The target, a YegJ family protein from an unclassified Roseovarius, offers a chemically mixed site. Nonpolar side chains on its strands and helices lie among charged residues and exposed backbone, so a binder must cover greasy surface without stranding polar groups that would otherwise bond to water.

Target sequence: MTRFLASIACAVFLPLTALAGDDVIQFGQQDPEMQSAIAEARTSLPQFLANTQGADGQSIEGAGLKVEFNAESEQSEVIWIVPFAPRGDGFVGILANEPTSMPGQHAGDMVEFSEAQIADWTYSADGKLFGNYTTRVMLPHLDDATKTQLSQILSENPVPEGW

Starting design, an 89-residue minibinder: MKEEEEEVAKKLERIDENLDKDDPLSRFARSLLRSLNDLEDREKFVRRYERYKRRLRKRLPGKPDETIERLVLQWMLMPVLETGKLFFR

All structures and outcomes here are computed by a structure prediction model, and none is measured in an assay. Each trial makes one or more swaps in the binder and is compared with the running best, initially the starting design.

## Trial 1: P79R+G84H

Binder P79, in helix 4, rests against target N97, while the backbone of loop residue G84 hydrogen-bonds to target T146. Together the swaps are predicted to destabilize the complex. R79 only grazes N97, and H84 reaches new target partners, including F27, M34, K66, V78 and M138. The binder shifts, and its F28 leaves target L150, so the new contacts may come at the expense of the original fit.

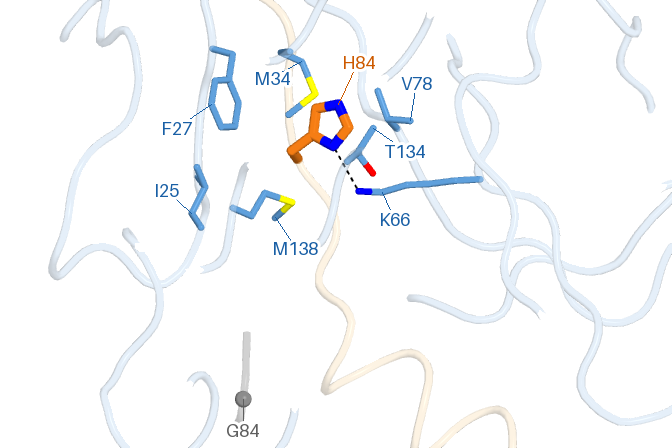
G84H near target F27, M34, K66, V78 and M138, with the old binder laid onto the new pose, the old residue gray, the new orange and the target's residues blue. Each close-up shows one of several predicted models, with close polar atoms joined by dashes; some don't hold up in repeat predictions, and the text doesn't count them.

## Trial 2: P24Y+W75I

Binder P24, in helix 2, touches target G127. W75, in helix 4, covers target V82, I94, A96, A107 and G108 and hydrogen-bonds to the V82 backbone. This pair is expected to hurt. Y24 still meets G127, but I75 keeps only A96, and the pose moves. Losing the broad indole ring and its hydrogen bond is the likelier cause, though neither swap is tested alone.

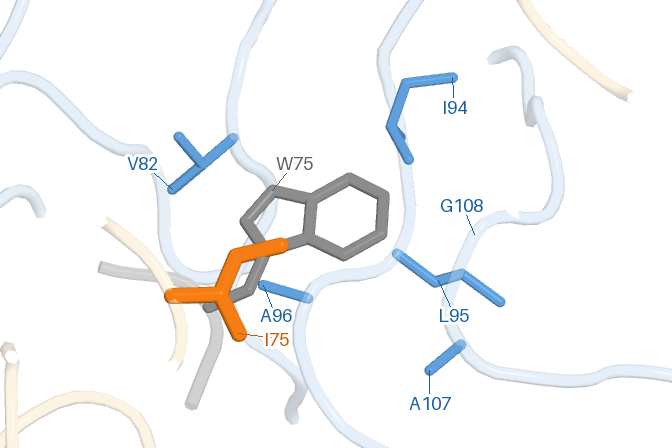
W75I with target V82, I94, A96, A107 and G108.

## Trial 3: R59K

From helix 3, binder R59 lies against target I94, hydrogen-bonds to the G108 backbone and forms a salt bridge with D109. Lysine here is predicted to destabilize the complex. It keeps only the I94 contact. The charge is unchanged, so the difference probably lies in arginine's longer reach and its fan of hydrogen-bond donors.

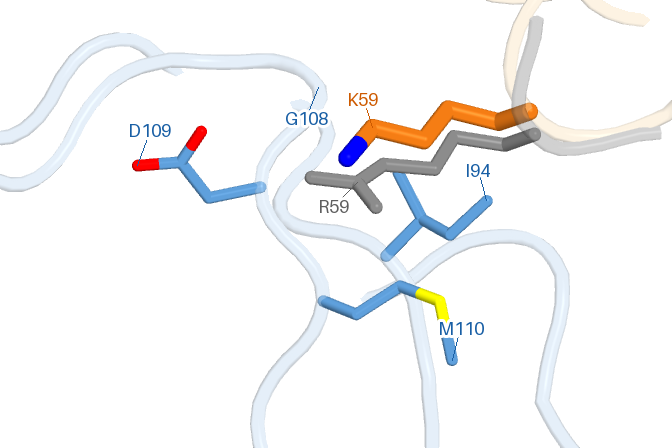
R59K with target I94, G108, D109 and M110.

## Trial 4: R70F

Binder R70, in helix 4, lies along target E61 and forms a salt bridge with it. The swap is expected to hurt. F70 touches target E61 and G62 in a shifted pose, but a nonpolar ring cannot balance a carboxylate's charge, which likely explains the decline.

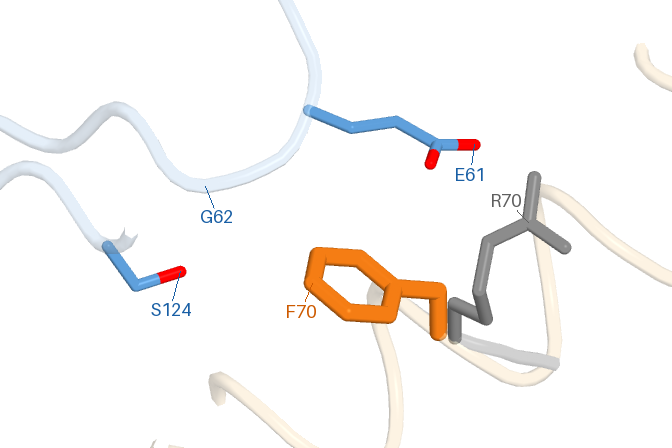
R70F with target E61, G62 and S124.

## Trial 5: L25R+L60R

Binder L25, in helix 2, contacts target L129, and loop residue L60 sits against target P83 and I94. The prediction is a greatly destabilized complex, with no reliable pose from which to read new contacts. Placing charges against nonpolar surfaces is plausibly costly, but either swap could be responsible.

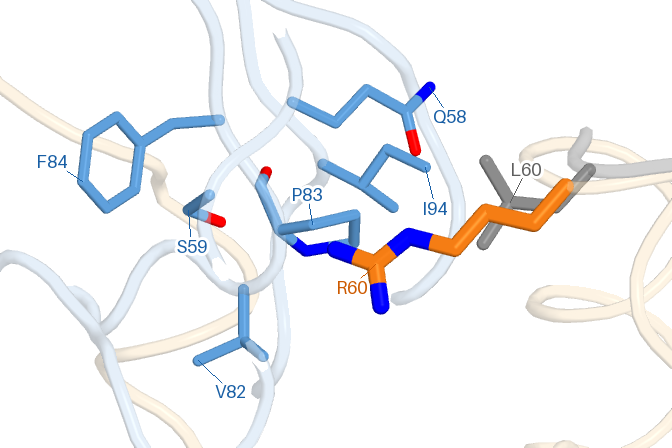
L60R near target V82, P83, F84 and I94, with the variant laid onto the earlier design's pose.

## Trial 6: S26Q+M78L

Binder S26, in helix 2, has no consistent target partner, while M78, in helix 4, leans on target W80. These swaps are predicted to stabilize the complex greatly, and both enter the running best. Q26 stays clear of the target and L78 still meets W80. Elsewhere, binder R59 gains target M110, and binder L81 gains target L150. Leucine, less flexible than methionine, may seat the helix better, but a contribution from Q26 cannot be excluded.

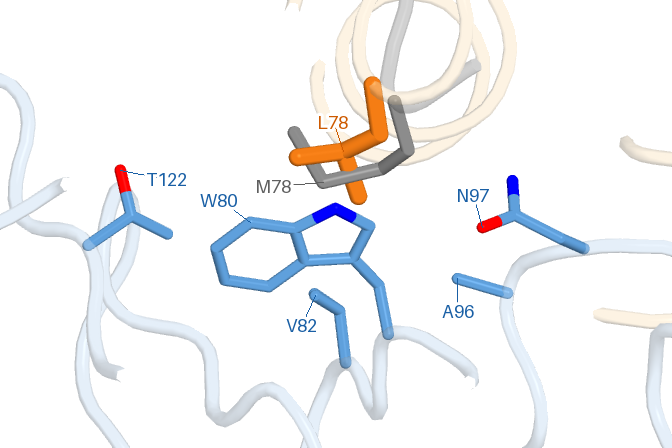
M78L with target W80, V82, A96, N97 and T122.

## Trial 7: Q74W

Binder Q74, in helix 4, fits against target G62 and V82. Tryptophan in its place is expected to hurt. W74 keeps V82 and trades G62 for target T122, while binder T67 loses its hydrogen bond to target E61 and binder L81 leaves target L150. The bulky ring may disturb how the rest of the helix sits.

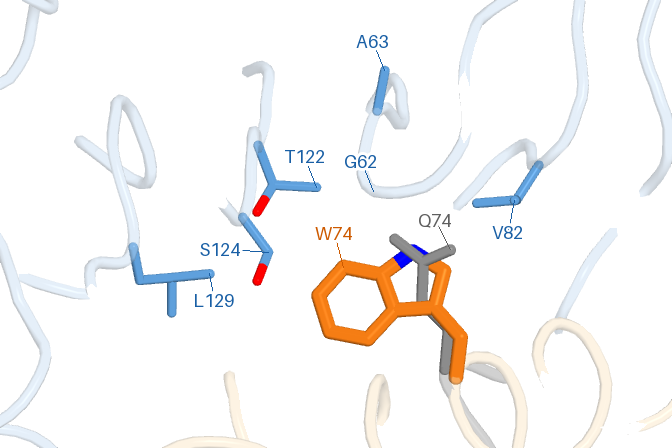
Q74W with target G62, V82 and T122.

## Trial 8: D23M+D38E

Both positions lie in binder loops, where D23 brushes target S124 and D38 has no lasting target contact. The combination is predicted to destabilize the complex. M23 and E38 engage the target no more than their predecessors, although the pose shifts and binder R55 stops resting on target G108. The contacts offer no clear explanation.

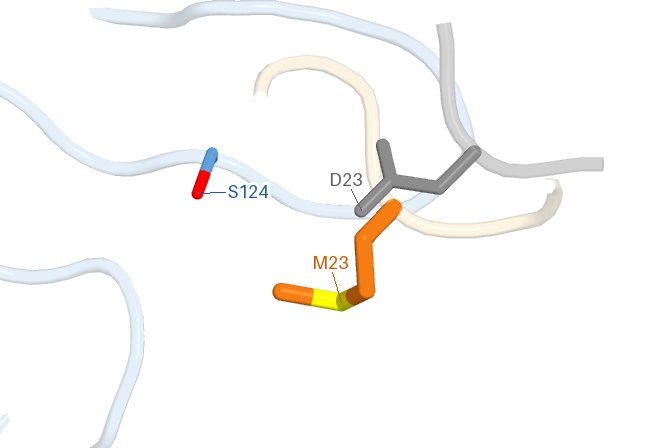
D23M with target S124.

## Trial 9: L25F+L78V

In the running best, binder L25 touches target S124, and binder L78 lies on target W80. Swapping both is expected to hurt badly. F25 reaches target S124 and L129, and V78 touches target W80 and N97, but the binder moves and its Y52, T67 and L81 lose packing partners. Valine branches close to the backbone and suits helices less well than leucine, though the larger F25 could also spoil the fit.

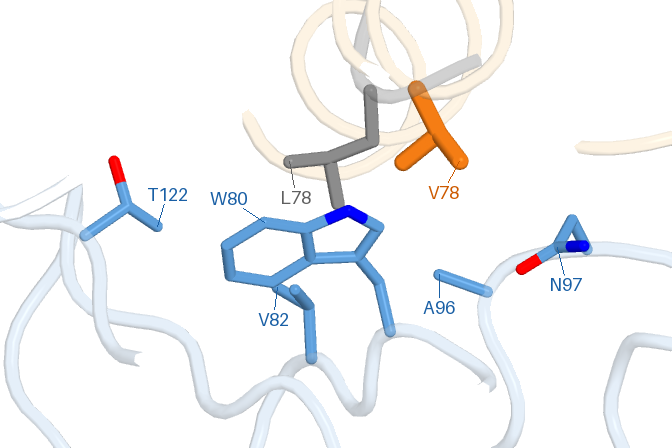
L78V with target W80, V82, A96, N97 and T122.

## Trial 10: E82M

Binder E82, in helix 4, forms a salt bridge with target K66 and a hydrogen bond with target W80. With methionine, the complex is predicted to be destabilized. M82 lies against both residues but makes neither polar bond, suggesting that nonpolar contact is a poor substitute for a carboxylate beside this lysine.

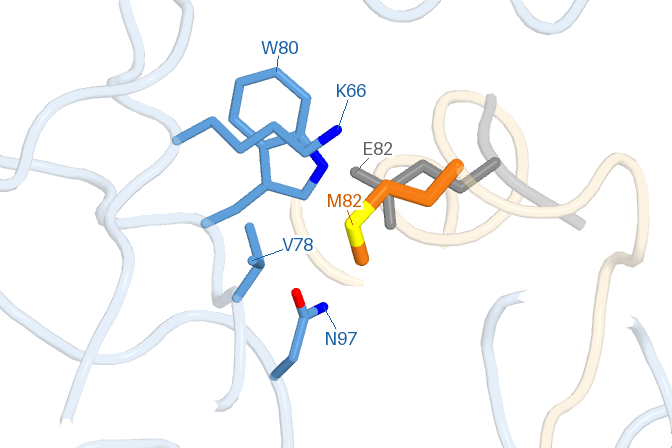
E82M with target K66, V78, W80 and N97.

## Trial 11: R70K+F88Y

Binder R70 pairs with target E61, and F88, in the terminal loop, skims target D22. A large destabilization of the complex is predicted. K70 keeps the salt bridge, Y88 has no steady partner, and binder T67 loses its hold on E61. Positive charge alone may not preserve the arrangement around E61, but the swaps' effects cannot be separated.

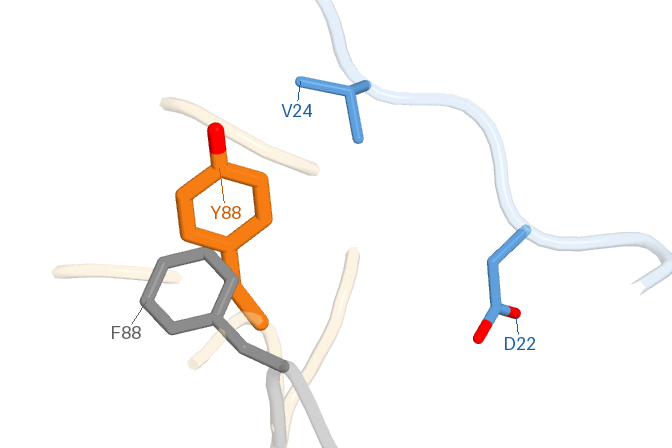
F88Y with target D22 and V24.

## Trial 12: R55E+L78I

Binder R55, in helix 3, forms a salt bridge with target E98, hydrogen-bonds to the A107 backbone and rests on G108. Binder L78 contacts target W80. The pair is expected to hurt considerably. E55 loses both polar bonds, and I78 touches target W80 and N97 in a shifted pose. Charge reversal near E98 is an obvious suspect, although isoleucine shares valine's early branching and may contribute.

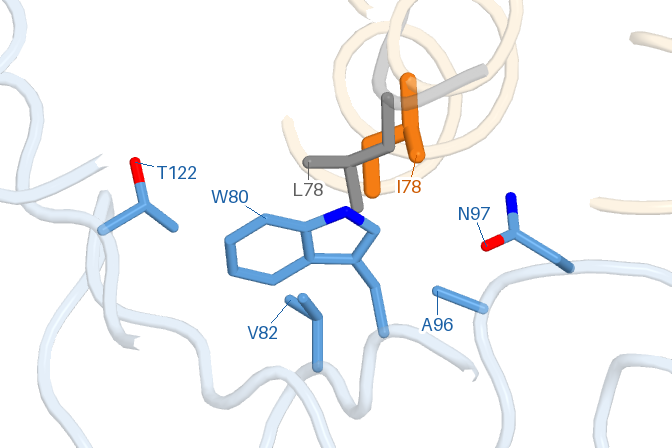
L78I with target W80, V82, A96, N97 and T122.

## Trial 13: R55Q+L71R

Binder R55 bonds to target E98 and A107, while L71, in helix 4, makes only glancing contact with target V82. These swaps are predicted to destabilize the complex severely, and no dependable pose emerges. Neutral glutamine cannot form the E98 salt bridge, and R71 may upset the binder's own packing, but both explanations are conjecture.

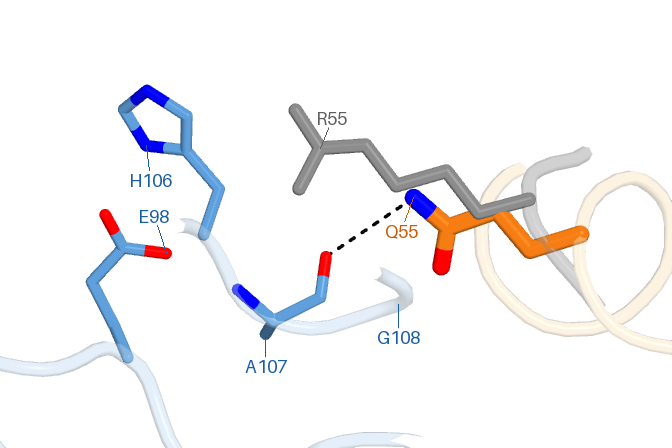
R55Q with target E98, H106, A107 and G108.

## Trial 14: Y52F

Binder Y52, in helix 3, sets its ring against target A107. Removing its hydroxyl is expected to hurt a great deal. F52 still touches A107, and the only loss is binder T67's packing against target E61. The hydroxyl appears to matter, but these contacts do not reveal why.

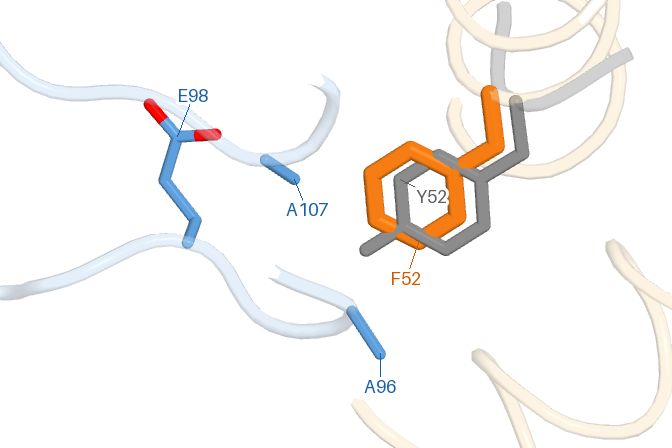
Y52F with target A96, E98 and A107.

## Trial 15: S31P

Binder S31, in helix 2, hydrogen-bonds to target Q149. Proline is predicted to stabilize the complex and joins S26Q+M78L in the running best. P31 hardly meets Q149, but binder P24 gains target S124 and L129, and binder R27 bonds to the target G127 backbone. Proline may reshape the helix so that its start fits more closely, outweighing lost links that include binder R59's salt bridge to target D109.

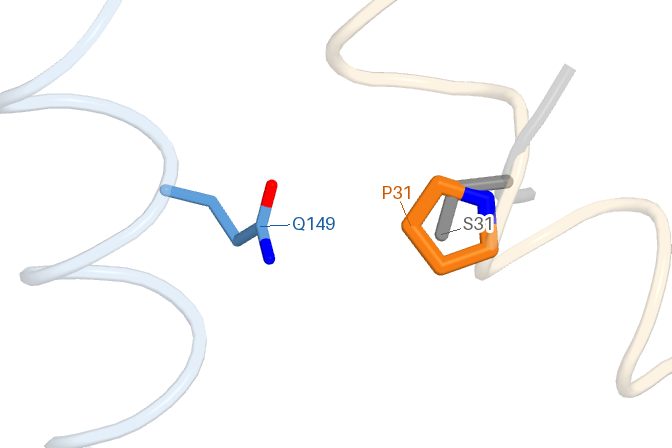
S31P with target Q149.

## Trial 16: P79Y

Binder P79 nestles against target N97. Tyrosine is predicted to destabilize the complex markedly. Y79 only brushes target D23 and N97, and binder P24, Y52 and T67 lose packing contacts, although binder R59 regains target D109. Arginine also made little contact here, so proline's compact ring or its effect on the backbone may be what suits this position.

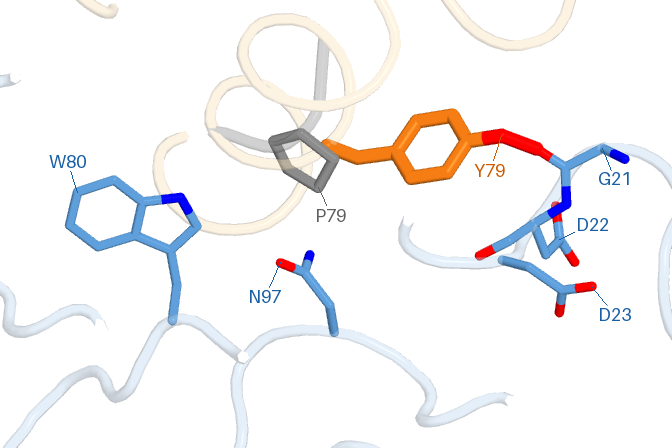
P79Y with target D22, D23, W80 and N97.

## What the target wants

The overall best design carries S26Q+S31P+M78L. Its modelled interface is confident, and it is predicted to form a much more stable complex than the starting design.

Final sequence: MKEEEEEVAKKLERIDENLDKDDPLQRFARPLLRSLNDLEDREKFVRRYERYKRRLRKRLPGKPDETIERLVLQWMLLPVLETGKLFFR

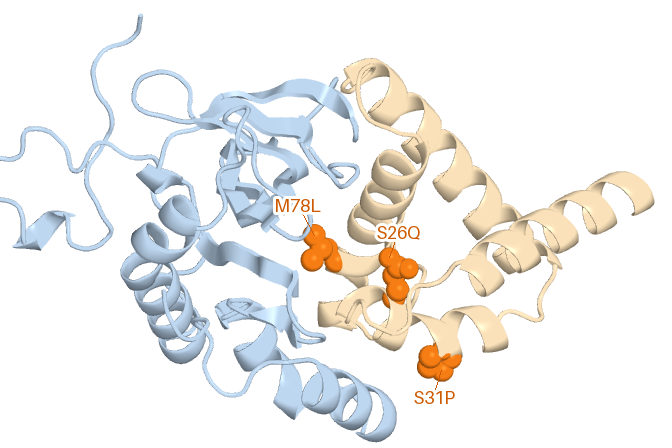
The whole final complex, with the target pale blue, the binder pale orange and the side chains that differ from the start as orange spheres.

The predictions favor a fitted nonpolar center on binder helix 4. W75 spreads over the target surface around V82, I94 and A107, L78 meets target W80 and T122, compact P79 sits by target N97, and Q74 fits target G62 and V82. Binder P24, L25, F28 and L81 cover a second patch around target L129, L150 and I153, while binder L60 rests on target P83. Proline is favored over serine at binder position 31, apparently indirectly.

Around this packing, the predictions favor matched polar groups: binder R55 with target E98, binder T67 and R70 with target E61, and binder E82 with target K66. Arginine is preferred to lysine at binder position 59, where it bonds to the target G108 backbone, and tyrosine is strongly preferred to phenylalanine at 52.

The predictions argue against bulky rings at binder positions 74 and 79 and nonpolar replacements at 70 and 82. Less certainly, because the evidence comes from paired swaps, they discourage shrinking W75, removing R55's positive charge, putting valine or isoleucine at 78, and placing arginine at 25, 60 or 71.